# Fitting an antibody Fv to the strands of an Agenet domain-containing protein

The surface covered by this antibody Fv is a group of β-strands and their adjoining loops on an Agenet domain-containing protein from Actinomycetes. Threonines, valines and aromatic residues make up much of the strands, while the loops carry glycines and several charged side chains.

Target sequence: MGNVVWLRPPEEEGPAPGRACLVHSEDEWWEGTVVWEEARRADGLWWGTVTYRKGGWVLTEVHSQHDLRAR

Starting design: VH: QVQLVQSGAEVKKPGASVKVSCKASGYTFTDYLINWVRQATGQGLEWMGWMQIKYPAKGYAQKFQGRVTMTRNTSISTAYMELSSLRSEDTAVYYCARNGQDSPRRIRYDMDVWGQGTTVTVSS VL: QSVLTQPPSVSAAPGQKVTISCSGSSSNIGSSNVYWYQQLPGTAPKLLIYSNNKRASGIPDRFSGSKSGTSATLGITGLQTGDEADYYCGTVEIGTAAYWVFGGGTKLTVL

Modelled complex:
Amino acid sequence: MGNVVWLRPPEEEGPAPGRACLVHSEDEWWEGTVVWEEARRADGLWWGTVTYRKGGWVLTEVHSQHDLRAR
Amino acid sequence: QVQLVQSGAEVKKPGASVKVSCKASGYTFTDYLINWVRQATGQGLEWMGWMQIKYPAKGYAQKFQGRVTMTRNTSISTAYMELSSLRSEDTAVYYCARNGQDSPRRIRYDMDVWGQGTTVTVSS
Amino acid sequence: QSVLTQPPSVSAAPGQKVTISCSGSSSNIGSSNVYWYQQLPGTAPKLLIYSNNKRASGIPDRFSGSKSGTSATLGITGLQTGDEADYYCGTVEIGTAAYWVFGGGTKLTVL
Repeated sequence: MGNVVWLRPPEEEGPAPGRACLVHSEDEWWEGTVVWEEARRADGLWWGTVTYRKGGWVLTEVHSQHDLRAR
Repeated sequence: QVQLVQSGAEVKKPGASVKVSCKASGYTFTDYLINWVRQATGQGLEWMGWMQIKYPAKGYAQKFQGRVTMTRNTSISTAYMELSSLRSEDTAVYYCARNGQDSPRRIRYDMDVWGQGTTVTVSS
Repeated sequence: QSVLTQPPSVSAAPGQKVTISCSGSSSNIGSSNVYWYQQLPGTAPKLLIYSNNKRASGIPDRFSGSKSGTSATLGITGLQTGDEADYYCGTVEIGTAAYWVFGGGTKLTVL
């Protein structure tokens, strides 16, 4: 894989259409779409809800920025 | 038993707002997402958006962006949907529904438990 | 106008079989699993079929689902008068963002 840039949440108000990303899940990277939480959590990290495809499944998971990359 | 109980029917004038509540019981409210779906009389189902409960993430269908606000109060296991600038075409039954039983780690899009519906009538 | 196309109505006699079609596109049914909901008169929708062909808990095996290409089908055998309801297909469309779409619904009449 080429170099990957860690995603940071956009400076946005309210919910918006998801942002293209790569998500790390089940030891693989998947193409997905993230909706970021409105503020960092107590751990200092940005967390987001990611929707991605695994075959015909559309799956939604919660991940920190560490599991997310730009694409 | 897993249950979603919604607030009672509302009658509103054009230009007003409505806020529908959805009280959850019988499961861990914060482990699931809540969807909002509406249905005009004699019409089909229309998805409005979803809201994560444990964390402040939410997504609205494009049609409702700017008019809908989804919130929750976890201390009373209640989700809310507020629709502003009401028009007659907003007359519908509004449902809340949670996603399937998977853990927060892997949520599926099968809306498995639905509230009973809240009728909102918009008329002058 | 619904993204997924269903016939507005179907009918059959008790004991017979009926199928309800759901036609979509490569961006939805062609790429995503399909769900079916039953809405009995005056009630909220109830999940029948998920993941194209899997029955939800408590749904009898006379309800079945299938998917081929950009189309899905709900099959109901041994029709009963209690099956009279509206039936909706649904799935997730993923373009620049993910969103949930429903078919227009099919009214089943058991004559």

Binder residues are labelled heavy or light and numbered sequentially along each chain, not by an antibody scheme. Every structure and effect described here is a computed prediction, and no binding has been measured. Each round is compared with the reference, the best design up to that point.

## Round 1: Light positions 32 and 33

CDR-L1 receives two changes, S to G at light position 32 and N to Q at light position 33. The starting design has no reliable placement on the target, so the old contacts are unknown.

The variant is predicted to bind far more tightly and becomes the reference. Light Q33 lies against target W57 and V58 and hydrogen-bonds to the V58 backbone, while light G32 only grazes target G56, W57 and V58. Glutamine's extra methylene may bring its amide within reach of the strand, although this round cannot separate the two changes.

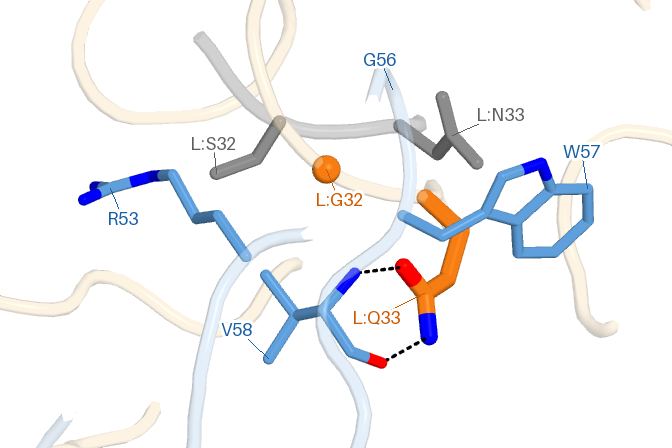
Light S to G at position 32 and N to Q at position 33, with old side chains gray, new ones orange, and target R53, G56, W57 and V58 blue. Throughout, dashed lines are the polar contacts of just the one model drawn; some don't hold up in repeat predictions, and the text doesn't count them.

## Round 2: Light positions 27 and 92

The changes are S to G at light position 27, which brushes target R53, and V to A at light position 92, which rests on target V58.

Predicted binding is about the same, and the reference stands. Light A92 still meets V58, and the backbones of light G27 and S31 hydrogen-bond to R53, without evident net benefit.

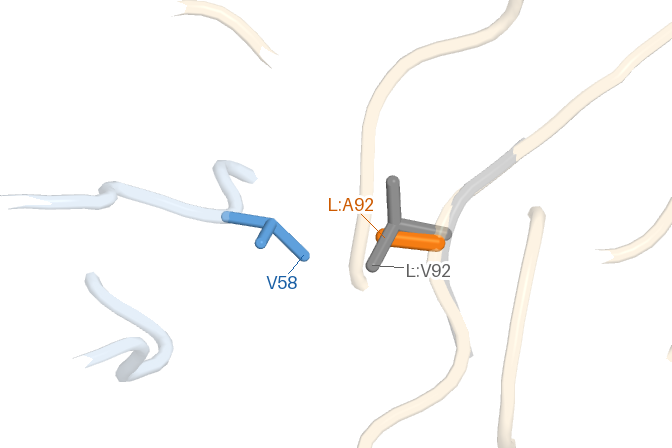
Light V to A at position 92, beside target V58.

## Round 3: Heavy position 106

In CDR-H3, the change is R to I at heavy position 106. The arginine forms salt bridges with target E26 and E61 and lies along L59 and E61.

The variant is predicted to bind about as tightly and is set aside. Isoleucine makes only glancing contact with target T60. The lost salt bridges may be worth little because exposed charges interact nearly as well with water.

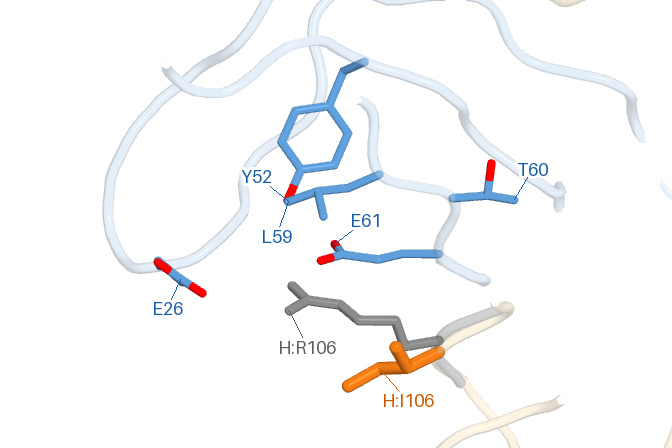
Heavy R to I at position 106, with target E26, L59, T60 and E61.

## Round 4: Heavy position 109

Further along CDR-H3 comes Y to H at heavy position 109. The tyrosine hydrogen-bonds to target T51 and leans on T60.

Tighter binding is predicted, and the change is carried forward. Histidine settles against target V58, L59 and T60 and hydrogen-bonds to T60, while light Q33 gives up its packing against V58. The smaller ring probably fits closer to this strand while still offering a polar partner.

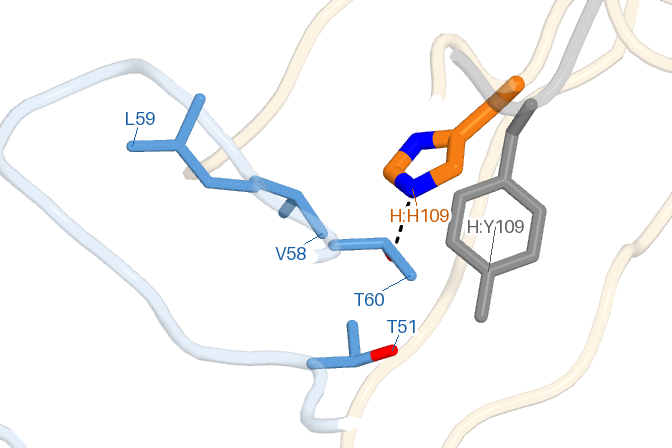
Heavy Y to H at position 109, among target T51, V58, L59 and T60.

## Round 5: Light position 98

In CDR-L3, A to G at light position 98 removes a methyl group from a residue that touches target T51.

Modelled binding hardly moves, so alanine stays. The glycine backbone hydrogen-bonds to T51, but light I94 loses contact with target T51 and Y52, and light T96 loses its backbone hydrogen bond to target T33. Gain and losses may cancel.

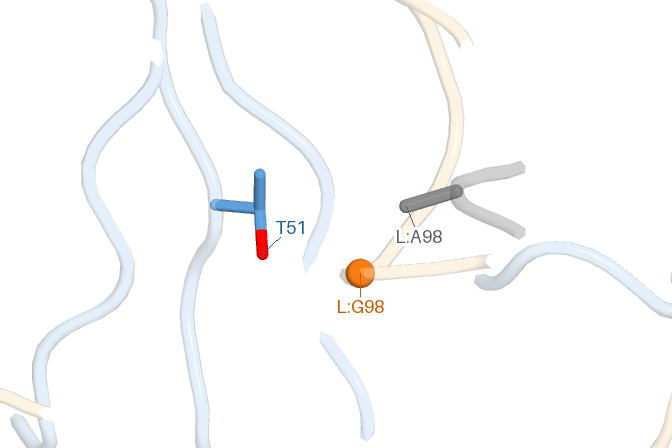
Light A to G at position 98 near target T51, with the old binder laid onto the new pose.

## Round 6: Light position 96

The change is T to V at light position 96, whose backbone hydrogen-bonds to target T33.

No appreciable difference in binding is predicted, and threonine is retained. Valine has a similar branched shape and keeps the backbone bond, suggesting that the hydroxyl is dispensable.

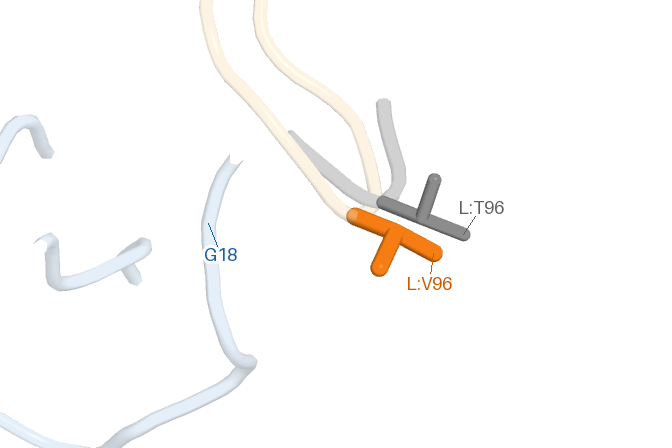
Light T to V at position 96, beside target G18.

## Round 7: Light position 31

CDR-L1 takes S to N at light position 31. The serine sits against target R53 and hydrogen-bonds to it.

Computed binding stays level, leaving the reference in place. Asparagine only skims target R53, G56, W57 and V58, so the serine's hydrogen bond appears to contribute little.

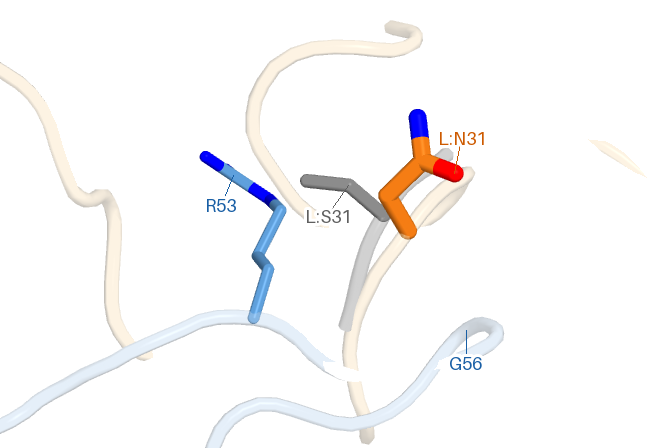
Light S to N at position 31, near target R53 and G56.

## Round 8: Heavy position 106

Here the change is R to S at heavy position 106, where arginine pairs with target E26 and E61 and rests against the latter.

Binding is predicted to be much the same, and arginine remains. Serine scarcely reaches target T60, while heavy R105 gains contact with target V62. As with isoleucine, the salt bridges seem optional.

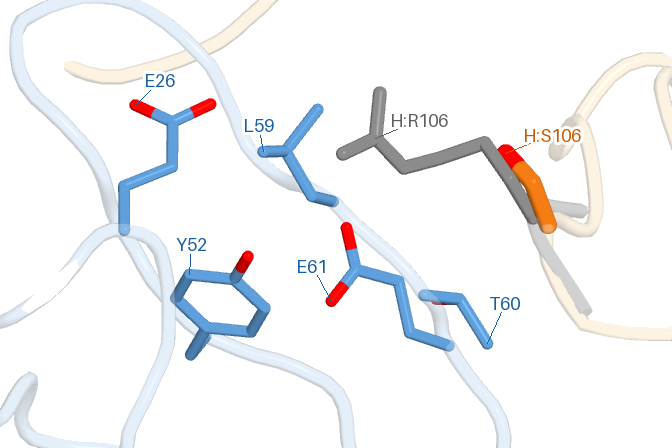
Heavy R to S at position 106, with target E26, L59, T60 and E61.

## Round 9: Heavy position 58

In CDR-H2, K to M at heavy position 58 replaces a lysine that lies against target E38 and forms a salt bridge with it.

The variant roughly matches the reference in predicted binding and is not adopted. Methionine keeps the packing without the charge, which suggests that this ion pair also adds little.

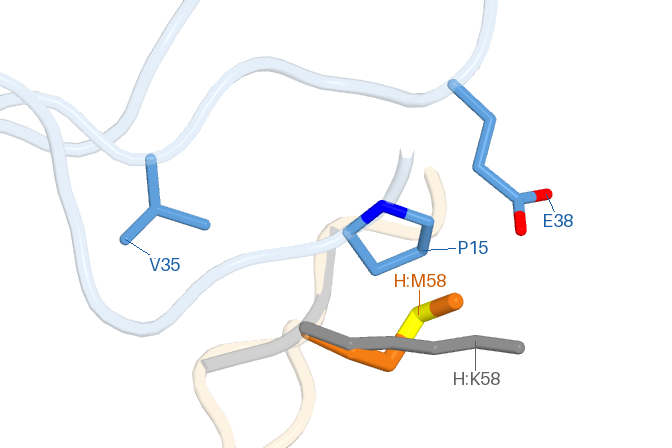
Heavy K to M at position 58, with target P15, V35 and E38.

## Round 10: Light position 98

The change is A to N at light position 98, where alanine contacts target T51.

Predicted binding is essentially unchanged, and the reference holds. Asparagine finds no lasting partner, and light T96 loses its backbone bond to target T33. The contacts do not explain why these losses are tolerated.

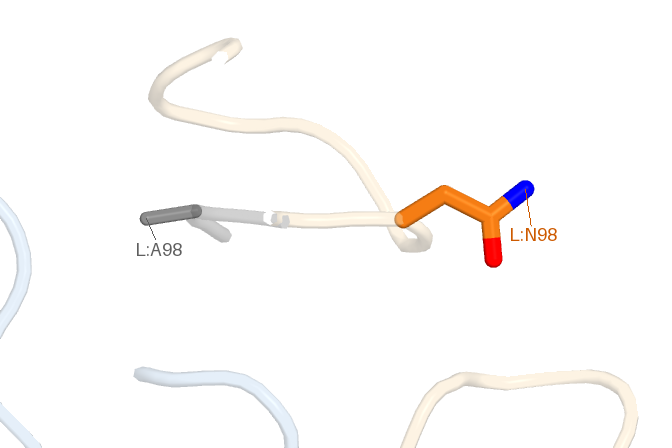
Light A to N at position 98, with the old binder laid onto the new pose and no target residue close enough to draw.

## Round 11: Light position 97

Next is A to I at light position 97. The alanine touches P17 in a target loop.

This design is predicted to bind more tightly and becomes the reference. Isoleucine instead rests on target V35, in a strand, while light I94 gains contact with target T33 and light T96 with target G18. The larger hydrophobic side chain plausibly seats CDR-L3 more snugly as a whole.

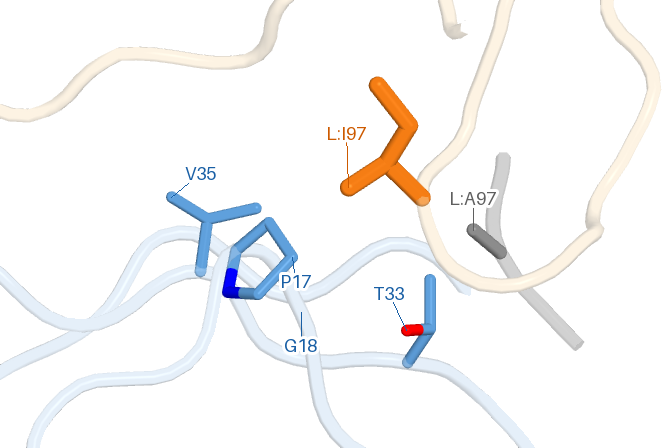
Light A to I at position 97, among target P17, G18, T33 and V35.

## Round 12: Heavy position 58

The change K to R at heavy position 58 alters the residue that is salt-bridged to target E38.

Expected binding is about equal, so lysine stays. Arginine makes the same bridge. Taken with methionine, this suggests little preference among long, flexible side chains here.

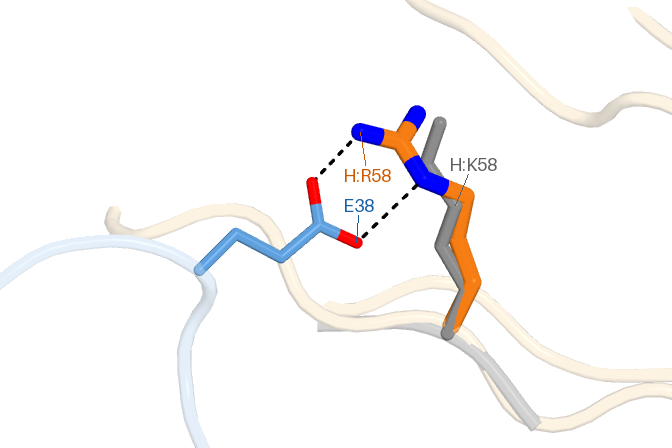
Heavy K to R at position 58, beside target E38.

## Round 13: Light position 33

CDR-L1 takes Q to M at light position 33. The glutamine lies against target W57 and hydrogen-bonds to the backbone of V58.

The variant is predicted to bind far more weakly, and glutamine is kept. Methionine touches target G56 and W57 but has no amide to make the backbone bond. Elsewhere, heavy Q52 and P56 lose hydrogen bonds to target E37 and E38, respectively, and heavy H109 leaves target L59. New contacts, from heavy R106 to target Y52 and L59 and from light V92 to target R53, do not compensate. Such widespread shifts suggest that glutamine helps position the whole Fv.

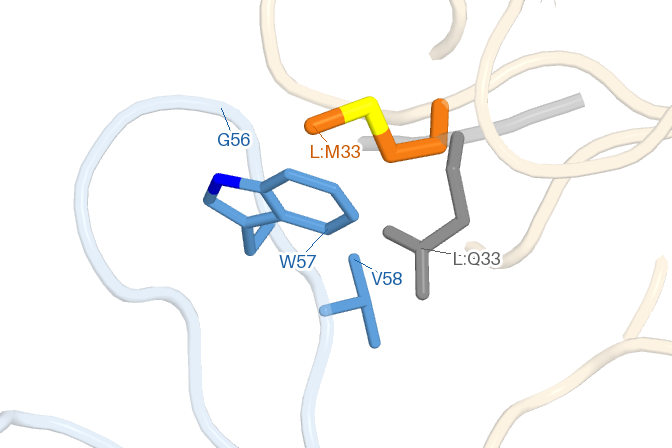
Light Q to M at position 33, with target G56, W57 and V58.

## Round 14: Heavy position 105

The change is R to L at heavy position 105, whose backbone hydrogen-bonds to that of target V62.

Little difference in binding is predicted, and the reference stands. Leucine preserves the bond and adds packing against V62. The useful contact here probably belongs to the main chain.

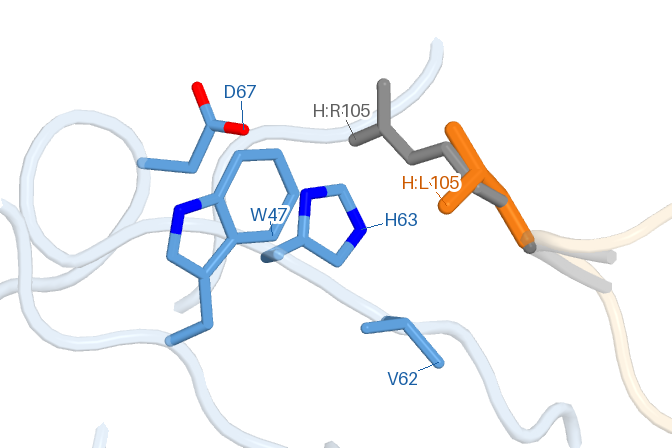
Heavy R to L at position 105, near target W47, V62, H63 and D67.

## Round 15: Light position 98

The change A to N at light position 98 is now made beside light I97. Alanine still contacts target T51.

This time weaker binding is predicted, and alanine is retained. Asparagine again lacks a stable partner, and light T96 loses its bond to target T33. Contacts that arrived with light I97 also disappear: light I94 with target T33, and light T96 with target G18. A more closely seated loop may have more to lose from the same change.

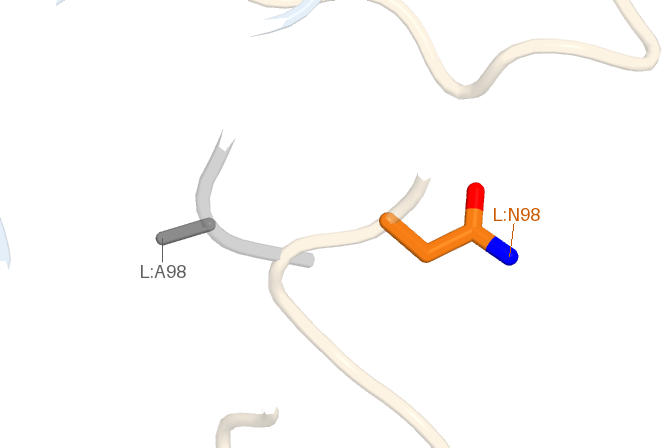
Light A to N at position 98, with the old binder overlaid on the new pose and no target residue near enough to show.

## Round 16: Heavy position 56 and light position 32

This round combines P to G at heavy position 56 with G to S at light position 32. The proline rests on target E38 and shares a backbone hydrogen bond with it, while the glycine grazes target G56, W57 and V58.

Together they leave predicted binding about the same, and neither is kept. Light S32 meets target V58, and heavy G56 only brushes E38. Heavy Y55 takes over the backbone bond to E38, and heavy R72 replaces heavy K58 as its salt-bridge partner. Heavy Q52 loses its bond to target T49 but gains packing on E37, and light I97 leaves target V35. The substitute contacts may offset the losses. Tolerance of serine also hints that light Q33 matters more than light G32 in round 1.

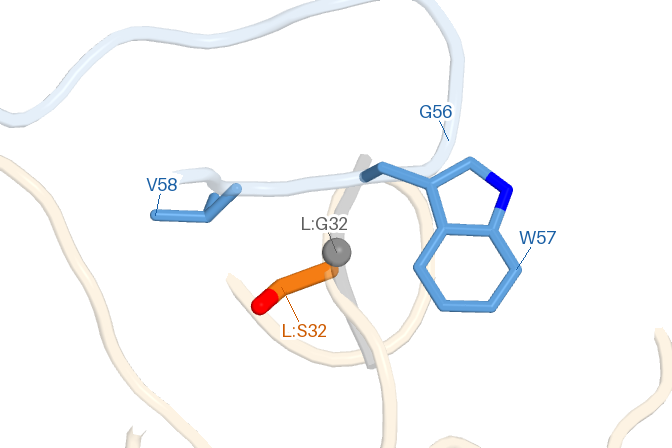
Light G to S at position 32, with target G56, W57 and V58.

## Round 17: Heavy position 50 and light position 31

The changes are W to N at heavy position 50 and S to P at light position 31. Tryptophan covers target V35 and T49, and serine touches and hydrogen-bonds to target R53.

The variant is predicted to bind about as tightly as the reference, which stays. Heavy N50 makes no persistent contact, while light P31 rests on R53 and forms a backbone hydrogen bond with the main chain of target W57. Both changes may be neutral, or one may offset the other.

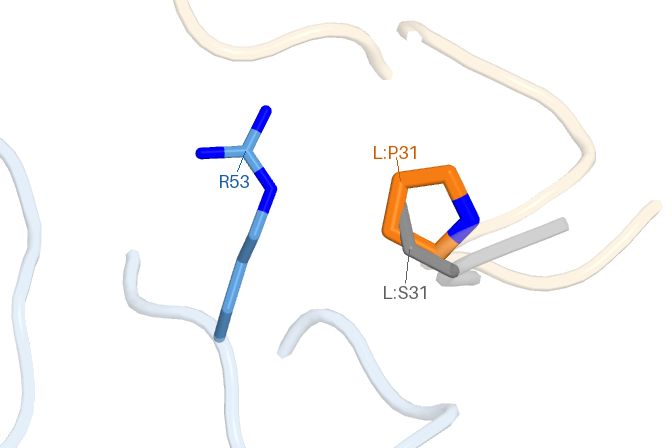
Light S to P at position 31, beside target R53.

## The best design and what the predictions favor

The best design is the reference set in round 11, predicted to bind far more tightly than the start and with a confidently modelled interface. It carries light G32, Q33 and I97, and heavy H109.

Final design: VH: QVQLVQSGAEVKKPGASVKVSCKASGYTFTDYLINWVRQATGQGLEWMGWMQIKYPAKGYAQKFQGRVTMTRNTSISTAYMELSSLRSEDTAVYYCARNGQDSPRRIRHDMDVWGQGTTVTVSS VL: QSVLTQPPSVSAAPGQKVTISCSGSSSNIGSGQVYWYQQLPGTAPKLLIYSNNKRASGIPDRFSGSKSGTSATLGITGLQTGDEADYYCGTVEIGTIAYWVFGGGTKLTVL

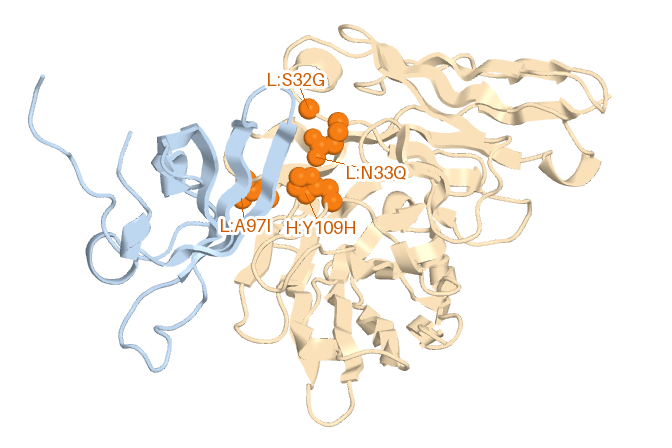
The final complex, with the target pale blue, the binder pale orange, and side chains that differ from the start as orange spheres.

The predictions favor a close fit along the target strand from W57 to V62. Light position 33 calls for glutamine, whose amide reaches the V58 backbone. Heavy position 109 prefers the compact polar ring of histidine to tyrosine, and heavy R105 and I107 continue along the strand through main-chain hydrogen bonds.

Around target T33, V35 and T51, the predictions favor hydrophobic contact from CDR-L3: isoleucine at light position 97, alongside light I94 and a small residue such as alanine at light position 98. CDR-H2 meets target E37 and E38, where the partners appear more flexible. Charge at heavy position 58 or 106 seems dispensable when each is tested alone.

The changes to avoid are trading the amide at light position 33 for a nonpolar side chain, even one of similar length, and placing asparagine at light position 98 beside light I97.